# Mutations in an antibody Fv against Helicobacter pylori ribosome-binding factor A

The target is ribosome-binding factor A from Helicobacter pylori.

Target sequence: MNAHKERLESNLLELLQEALASLNDGELNSLSVTKVECSKGKHHAYVFVLSSDHKILSKLKKAEGLIRQFVLQASGWFKCPKLSFVLDNSLEKQLRLDAIFNEIAKGKGND

Starting Fv, numbered sequentially along each chain: VH: QVQLLQSGAELVRPGSSVKISCKASGYTLTNYYLHWVKQRPGQGLEWIGQIYPGSGKAHYNGNFRDKATLTADKSSSTAYMHLSSLTSEDSAVYFCARLTVTKGKAAYWGQGTLVTVSA VL: DIQMTQSPASLSVSVGETVTITCRASENIDDELIWYQQKQGKSPQLLVYAADKLADGVPSRFSGSGSGTQYSLKINSLQSEDFGSYYCQHHLFEDYTFGAGTKLEIK

Predicted structure:
Amino acid sequence: MNAHKERLESNLLELLQEALASLNDGELNSLSVTKVECSKGKHHAYVFVLSSDHKILSKLKKAEGLIRQFVLQASGWFKCPKLSFVLDNSLEKQLRLDAIFNEIAKGKGND
Amino acid sequence: QVQLLQSGAELVRPGSSVKISCKASGYTLTNYYLHWVKQRPGQGLEWIGQIYPGSGKAHYNGNFRDKATLTADKSSSTAYMHLSSLTSEDSAVYFCARLTVTKGKAAYWGQGTLVTVSA
Amino acid sequence: DIQMTQSPASLSVSVGETVTITCRASENIDDELIWYQQKQGKSPQLLVYAADKLADGVPSRFSGSGSGTQYSLKINSLQSEDFGSYYCQHHLFEDYTFGAGTKLEIK
């Protein structure tokens, strides 16, 4: 199951990245998909996008139909999972850690 | 009208390589997965792999990971399969196919390319 | 990988008979199953998709059924043009595995 699930998730990630790139919306067509987590085969997927702007979630939800149609057309699948878009804040966490380390380095005498 | 036109039959020696082409017309090659399928004489169908020509990313059946390489050229609307280190086991008809199956639509198959590996 | 076990491997029947071909998957494939017909020297042609939906132009004497791990293709009142080979294929998890095929021959 894990190898099959990982293959589906990898292929869906690629298709979603292309689907977003095909949109006419400049905020959506520049998003990076960082992770896809499928549940129960093709019934549902969490789609992680690299952003800190919660406003893009509502735009993605409104575009879900077009995104899913792109996936169906490109893949030939009989169904596309329902998509729940989630912000990936790993970049924000990395930047926060870098800022903390920079402050520690400054306090220790600017190595 | 969607068509997949493959290159002609190949007669090759063991140990050599071959590159089969699949030219797409009637649709935009970069928007759909393209699949490759092997059929040895008198045998069944065996899935080789798929490519998404829009990204160039390919996935392979494990049995073919060291045998086949899939590529695509969007400017010529042509996909390719390269087969390496040929043996008699590679003698077969090879199909390209768009296996996009949606309600009311048919799958599209190329006409097949016969590869014969002979000493 | 998901294995597909197709049976029978061959079948010798007469025109007018009813034929059933089966395909079993090693795991639940959630109706992601396709049936193809291939006549000698030709490319495969789509018969059934999503386990039970007929492709456009396919005669109603063909029907697909099943769910989970067990699927069937039925041909009612066999016609002379129905002889050839039949293959199942699943599309679940991007695996695209074919069954071994069933050769349908005239008796």

Every structure and every effect on binding described here is a computational estimate, not a measurement.

## Heavy K57S and heavy L99P

Heavy K57 in CDR-H2 hydrogen-bonds to target S10 and lies against E14, while heavy L99 in CDR-H3 only grazes target G76. As a variant of the starting Fv, the double mutant is a stronger predicted binder.

Heavy S57 now hydrogen-bonds to target E14, and heavy P99 sits against target G76. Heavy T100 replaces heavy V101 against target F78. Proline may steady the loop, but neither mutation can be credited alone. This variant becomes the parent sequence, the best design so far and the base for further mutations.

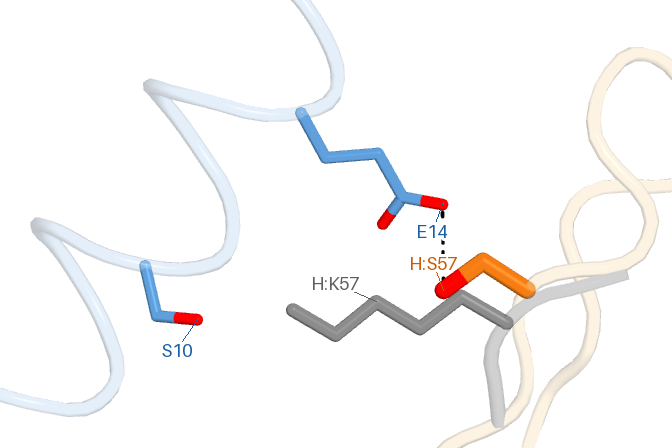
Heavy K57S near target S10 and E14, with the old side chain gray, the new one orange and target residues blue. Throughout, dashed lines are the polar contacts of just the one model drawn; the description keeps to bonds found in a majority of the models.

## Light F93L

Light F93 in CDR-L3 contacts target L8, K42 and W77. With the F93L variant, the prediction is that it binds the target better.

The leucine rests against target H4. A smaller, nonaromatic hydrophobe may fit more easily beside this helix, though the contacts alone do not explain the gain. F93L is carried forward.

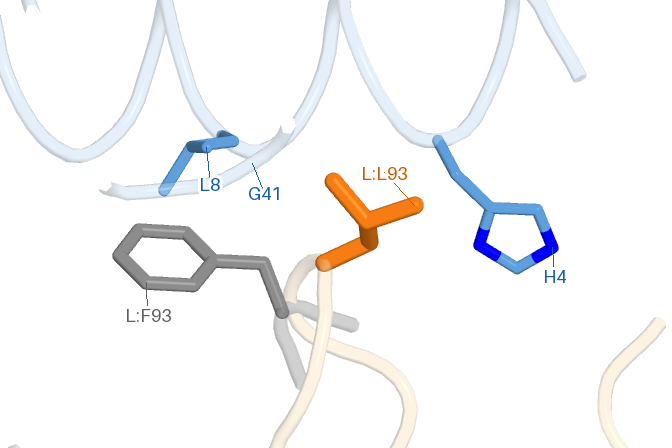
Light F93L with target H4, L8 and G41, the old binder laid onto the new pose.

## Heavy Y52F

Heavy Y52 in CDR-H2 lies across target E14, L15 and E18. If you make Y52F in this binder, predicted binding goes down.

The ring still reaches target E14 and E18 but leaves L15. Heavy S57 loses its hydrogen bond to target E14, and heavy H59 switches from target N11 to R7. The hydroxyl probably helps position the ring on this polar surface. Heavy Y52 stays.

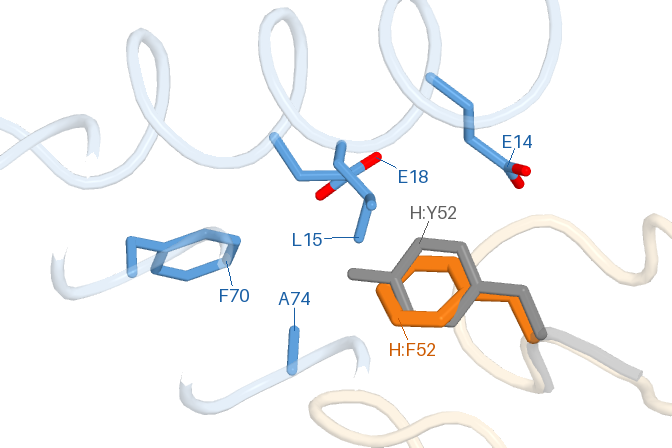
Heavy Y52F with target E14, L15, E18, F70 and A74.

## Heavy S57N and light L93S

Heavy S57 hydrogen-bonds to target E14, and light L93 touches target H4. Compared with the parent sequence, S57N with L93S is predicted to reduce affinity sharply.

The variant cannot be placed reliably on the target, so there are no contacts to interpret. Losing hydrophobic surface at light 93 is a plausible cause, but the asparagine could also be responsible. Both are dropped.

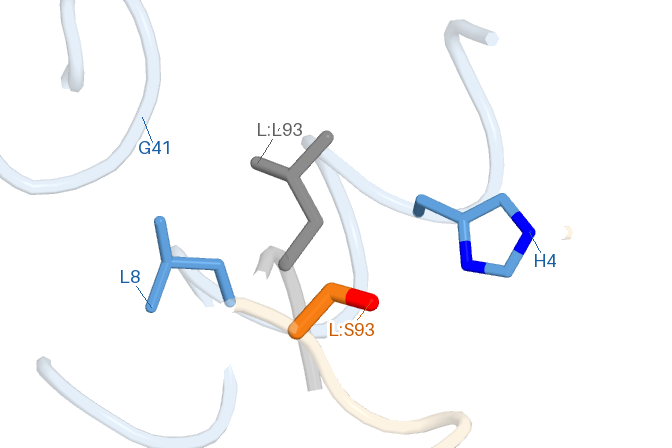
Light L93S with target H4, L8 and G41, the variant laid onto the earlier design's pose.

## Heavy Y32H

Heavy Y32 in CDR-H1 leans on target Q73. As a variant of the parent sequence, Y32H is modelled as about an equally effective binder.

The histidine hydrogen-bonds to the backbone of target Q73, and heavy T102 meets target L72. One polar ring seems able to replace another here. The parent sequence keeps tyrosine.

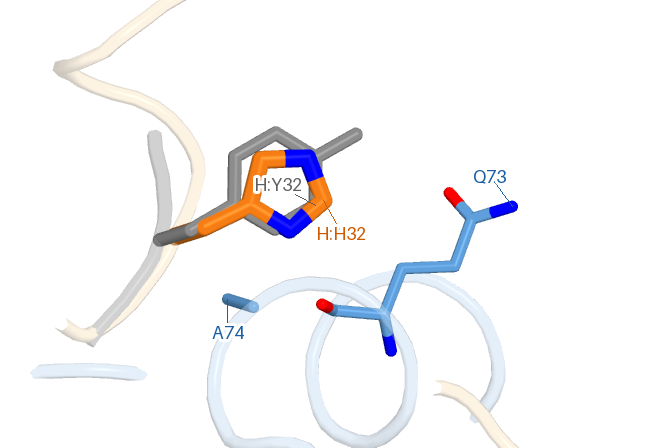
Heavy Y32H beside target Q73 and A74.

## Heavy G54I

Heavy G54 in CDR-H2 has no consistent contact with the target. The G54I variant is expected to bind the target better.

Isoleucine reaches target E18, while heavy Y52 gains contact with target A74 and heavy H59 settles against target N11. The added side chain likely covers the nonpolar stem of the glutamate, which glycine cannot do. G54I joins the parent sequence.

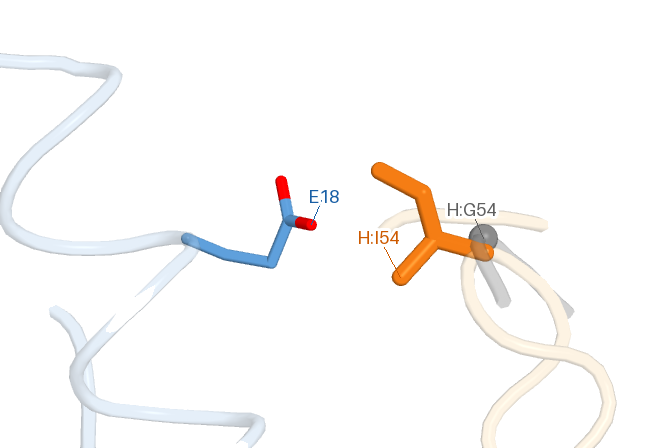
Heavy G54I beside target E18.

## Heavy Y33T

Heavy Y33 in CDR-H1 sits against target L15 and S75, and its backbone hydrogen-bonds to that of target A74. If you make Y33T, computed binding falls steeply.

Threonine touches only target A74, and the Fv shifts. Light E32 gains contacts with target W77 and F78, but heavy S55, S57 and H59 lose hydrogen bonds to target E14 or N11. The large ring appears to anchor the heavy chain, and it is retained.

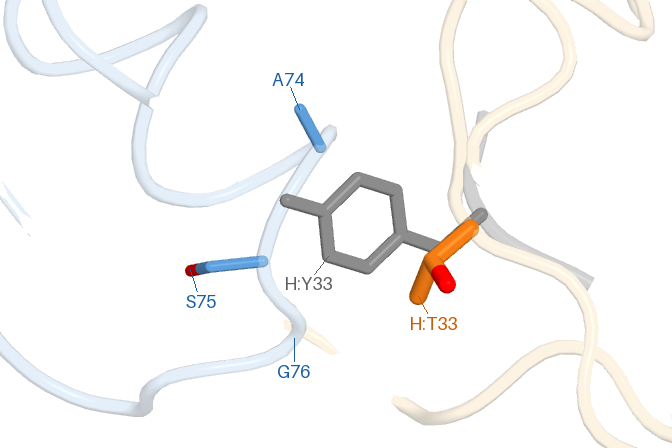
Heavy Y33T with target A74, S75 and G76, the old binder laid onto the new pose.

## Heavy Y32L and light Y49F

Heavy Y32 contacts target Q73, and the framework residue light Y49 contacts target F78. Compared with the parent sequence, this pair of mutations is predicted to reduce affinity.

Light F49 still meets target F78. Heavy L32 moves to target A74, which heavy Y52 no longer touches. That rearrangement suggests the leucine is at fault, although no variant isolates it. Neither mutation is kept.

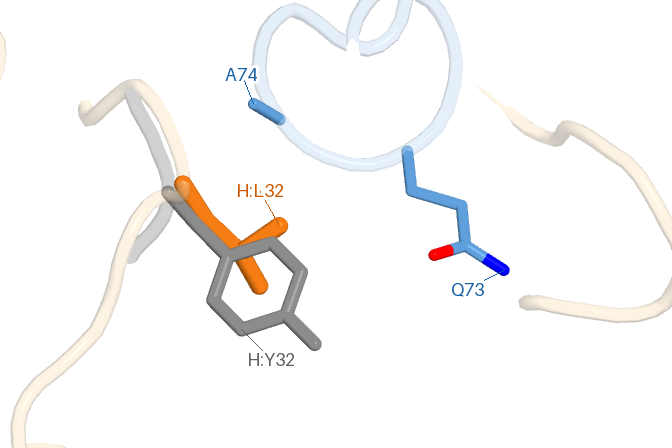
Heavy Y32L beside target Q73 and A74.

## Heavy S55D and light L93V

Heavy S55 in CDR-H2 hydrogen-bonds to target E14, and light L93 lies against target H4 and L8. As a variant of the parent sequence, S55D with L93V is a weaker predicted binder.

The aspartate puts negative charge near target E14 and E18. The valine contacts target R7, L8, N11 and W77, while heavy H59 lets go of target N11. Charge repulsion is a likely cost, but the valine may contribute. Both are discarded.

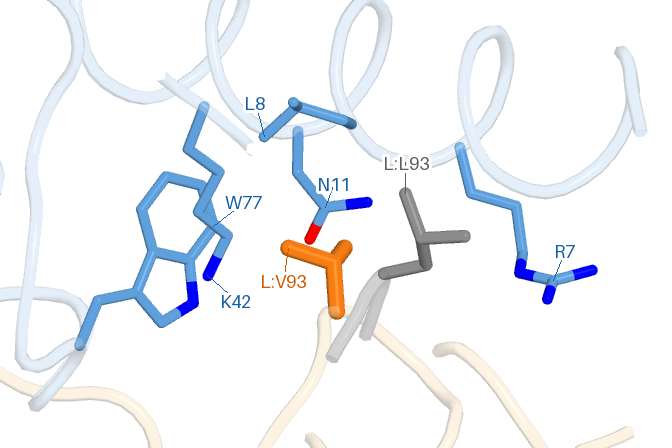
Light L93V with target R7, L8, N11, K42 and W77, the old binder laid onto the new pose.

## Light D95R

Light D95 in CDR-L3 touches target H4. The D95R variant is predicted to bind about the same as the parent sequence.

Arginine keeps that contact and adds a hydrogen bond to target H4, but it also approaches the positive charge of target R7. The two effects may cancel. D95R is not adopted.

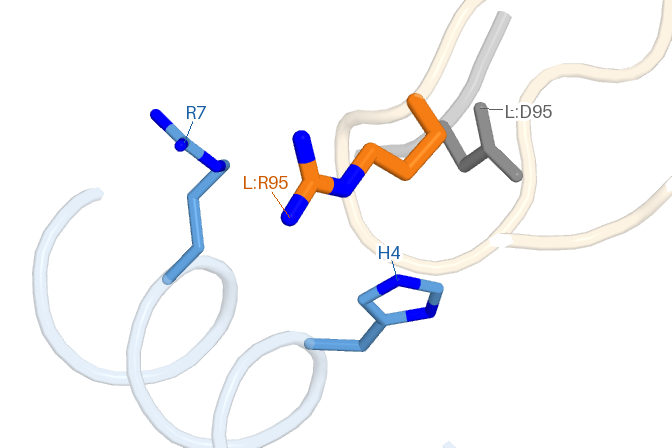
Light D95R beside target H4 and R7.

## Heavy Y32D

In the parent sequence, heavy Y32 still rests on target Q73. If you make Y32D, predicted binding drops a long way.

No dependable model of the complex emerges. Since histidine is tolerated, this position may need a ring's broad surface, and a short carboxylate is probably costly to remove from water. The tyrosine remains.

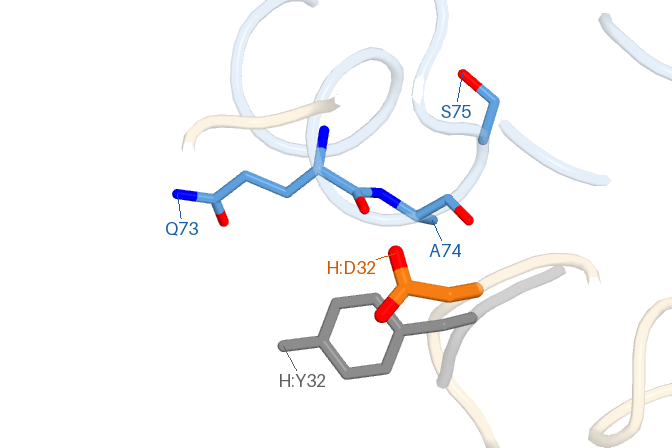
Heavy Y32D with target Q73, A74 and S75, the variant laid onto the earlier design's pose.

## Heavy Y52L and light E94K

Heavy Y52 spans target E14, L15, E18 and A74. Light E94 in CDR-L3 contacts target R7 and hydrogen-bonds to N11 and W77. Compared with the parent sequence, the two mutations are predicted to reduce affinity greatly.

The Fv shifts, with leucine retaining only target E18, and lysine touching target N11 and forming a salt bridge to E14. Heavy Y33 loses target L15, and heavy I54 loses target E18. The new salt bridge apparently cannot repay the disrupted packing. Neither mutation is carried forward.

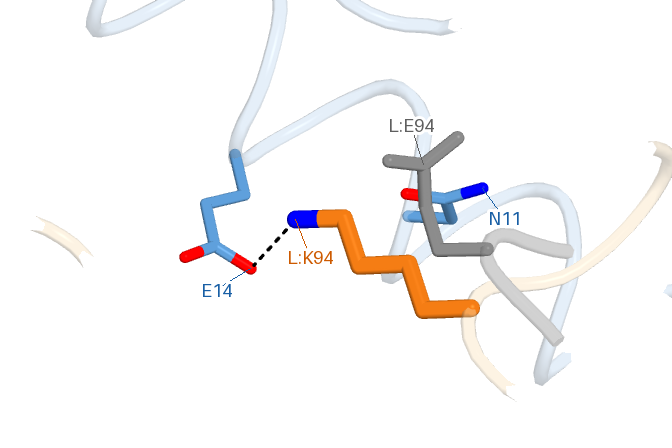
Light E94K with target N11 and E14, the old binder laid onto the new pose.

## Light L92S and light D95L

In CDR-L3, light L92 makes no lasting target contact, and light D95 touches target H4. As a variant of the parent sequence, L92S with D95L is a stronger predicted binder.

Light L95 lies along target H4 and R7, while light S92 still has no regular partner. Leucine may cover their nonpolar parts without the repulsion that arginine brings, though serine could help indirectly through loop shape. Both enter the parent sequence.

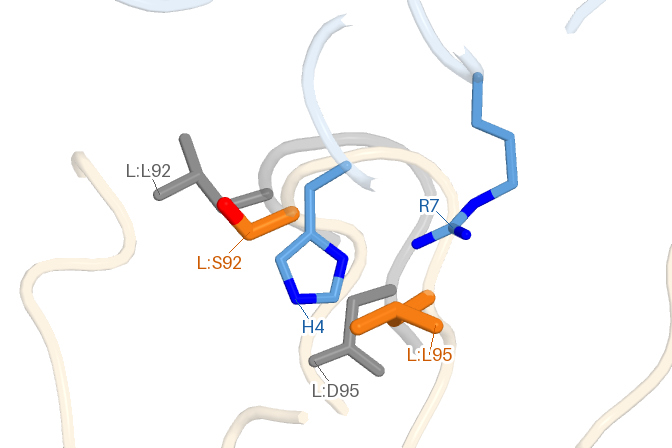
Light D95L and light L92S with target H4 and R7.

## Light D30Q and light L93Y

Light D30 in CDR-L1 forms a salt bridge with target K79 and a hydrogen bond with H43. Light L93 contacts target H4, R7 and L8. With this variant, the prediction is that it binds the target worse.

Glutamine keeps only a backbone hydrogen bond to target K79. Tyrosine meets target L8, K42 and W77, as the earlier phenylalanine does. The lost charge pair, the return of an aromatic ring, or both could explain the decline. The parent sequence is unchanged.

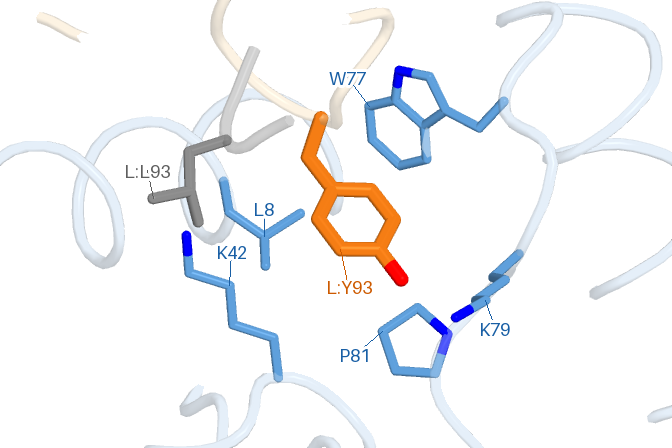
Light L93Y with target L8, K42, W77, K79 and P81, the old binder laid onto the new pose.

## Heavy Y52V

Heavy Y52 bridges target E14, L15 and E18 on one helix and A74 on another. If you make Y52V, modelled binding goes down sharply.

Valine merely brushes target E14, and a new hydrogen bond from heavy Y32 to target Q73 does not compensate. The side chain is probably too short to span the helices, consistent with the milder loss for phenylalanine. Heavy Y52 is kept.

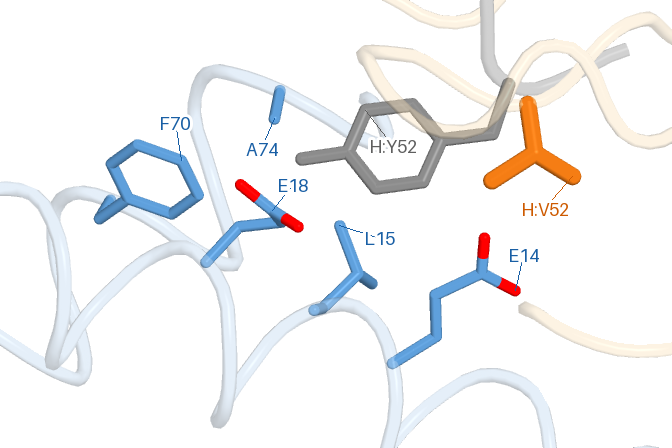
Heavy Y52V with target E14, L15, E18, F70 and A74.

## Heavy S55V

Heavy S55 hydrogen-bonds to target E14. S55V, compared with the parent sequence, is predicted to enhance affinity.

Valine gives up that bond and joins heavy I54 against target E18. Covering the glutamate's stem may be worth more than a hydrogen bond that water can replace. S55V is kept.

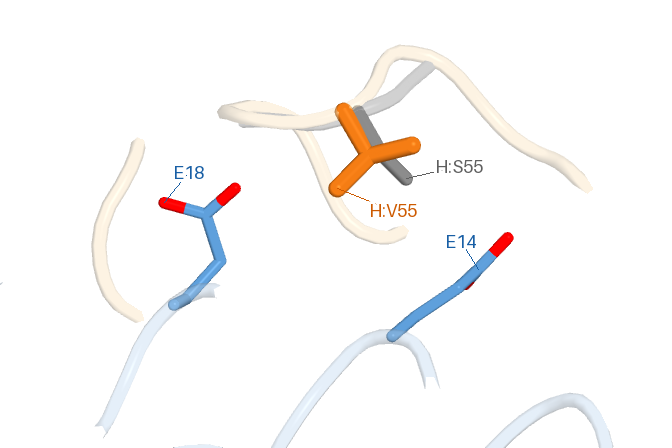
Heavy S55V beside target E14 and E18.

## The resulting design

The best design overall carries heavy G54I, S55V, K57S and L99P with light L92S, F93L and D95L. It is predicted to bind far better than the starting Fv, and its interface is modelled with confidence.

Final sequence: VH: QVQLLQSGAELVRPGSSVKISCKASGYTLTNYYLHWVKQRPGQGLEWIGQIYPIVGSAHYNGNFRDKATLTADKSSSTAYMHLSSLTSEDSAVYFCARPTVTKGKAAYWGQGTLVTVSA VL: DIQMTQSPASLSVSVGETVTITCRASENIDDELIWYQQKQGKSPQLLVYAADKLADGVPSRFSGSGSGTQYSLKINSLQSEDFGSYYCQHHSLELYTFGAGTKLEIK

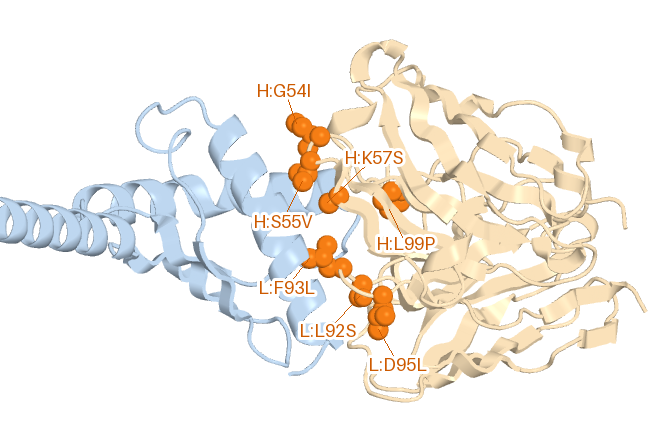
The whole final complex, with the target pale blue, the binder pale orange and side chains that differ from the start as orange spheres.

## What the target wants from a binder

The predictions favor tyrosines at heavy 33 and 52, which together cover target E14, L15, E18, A74 and S75. Heavy 32 suits a polar ring, tyrosine or histidine, near target Q73. Along the acidic helix face, they favor branched hydrophobes at heavy 54 and 55 against target E18. Serine at heavy 57, bonded to target E14, and proline at heavy 99 are supported only as a pair.

Light 93 does best as leucine, which ends up among target L8, N11, L12, L15 and W77. Leucine at light 95, against target H4, is favored together with serine at light 92. In the final model, light I34, Y49, A50 and H91 and heavy T100 surround target F78, and light E32 and E94 form salt bridges with target K42, though none of these is mutated alone.

The predictions argue most clearly against shrinking heavy 33 or 52, removing the hydroxyl of heavy Y52, or placing aspartate at heavy 32. Phenylalanine is also a poorer choice than leucine at light 93. With less certainty, because the evidence comes from paired mutations, they discourage an acid at heavy 55, a charge reversal at light 94 and loss of the acid at light 30.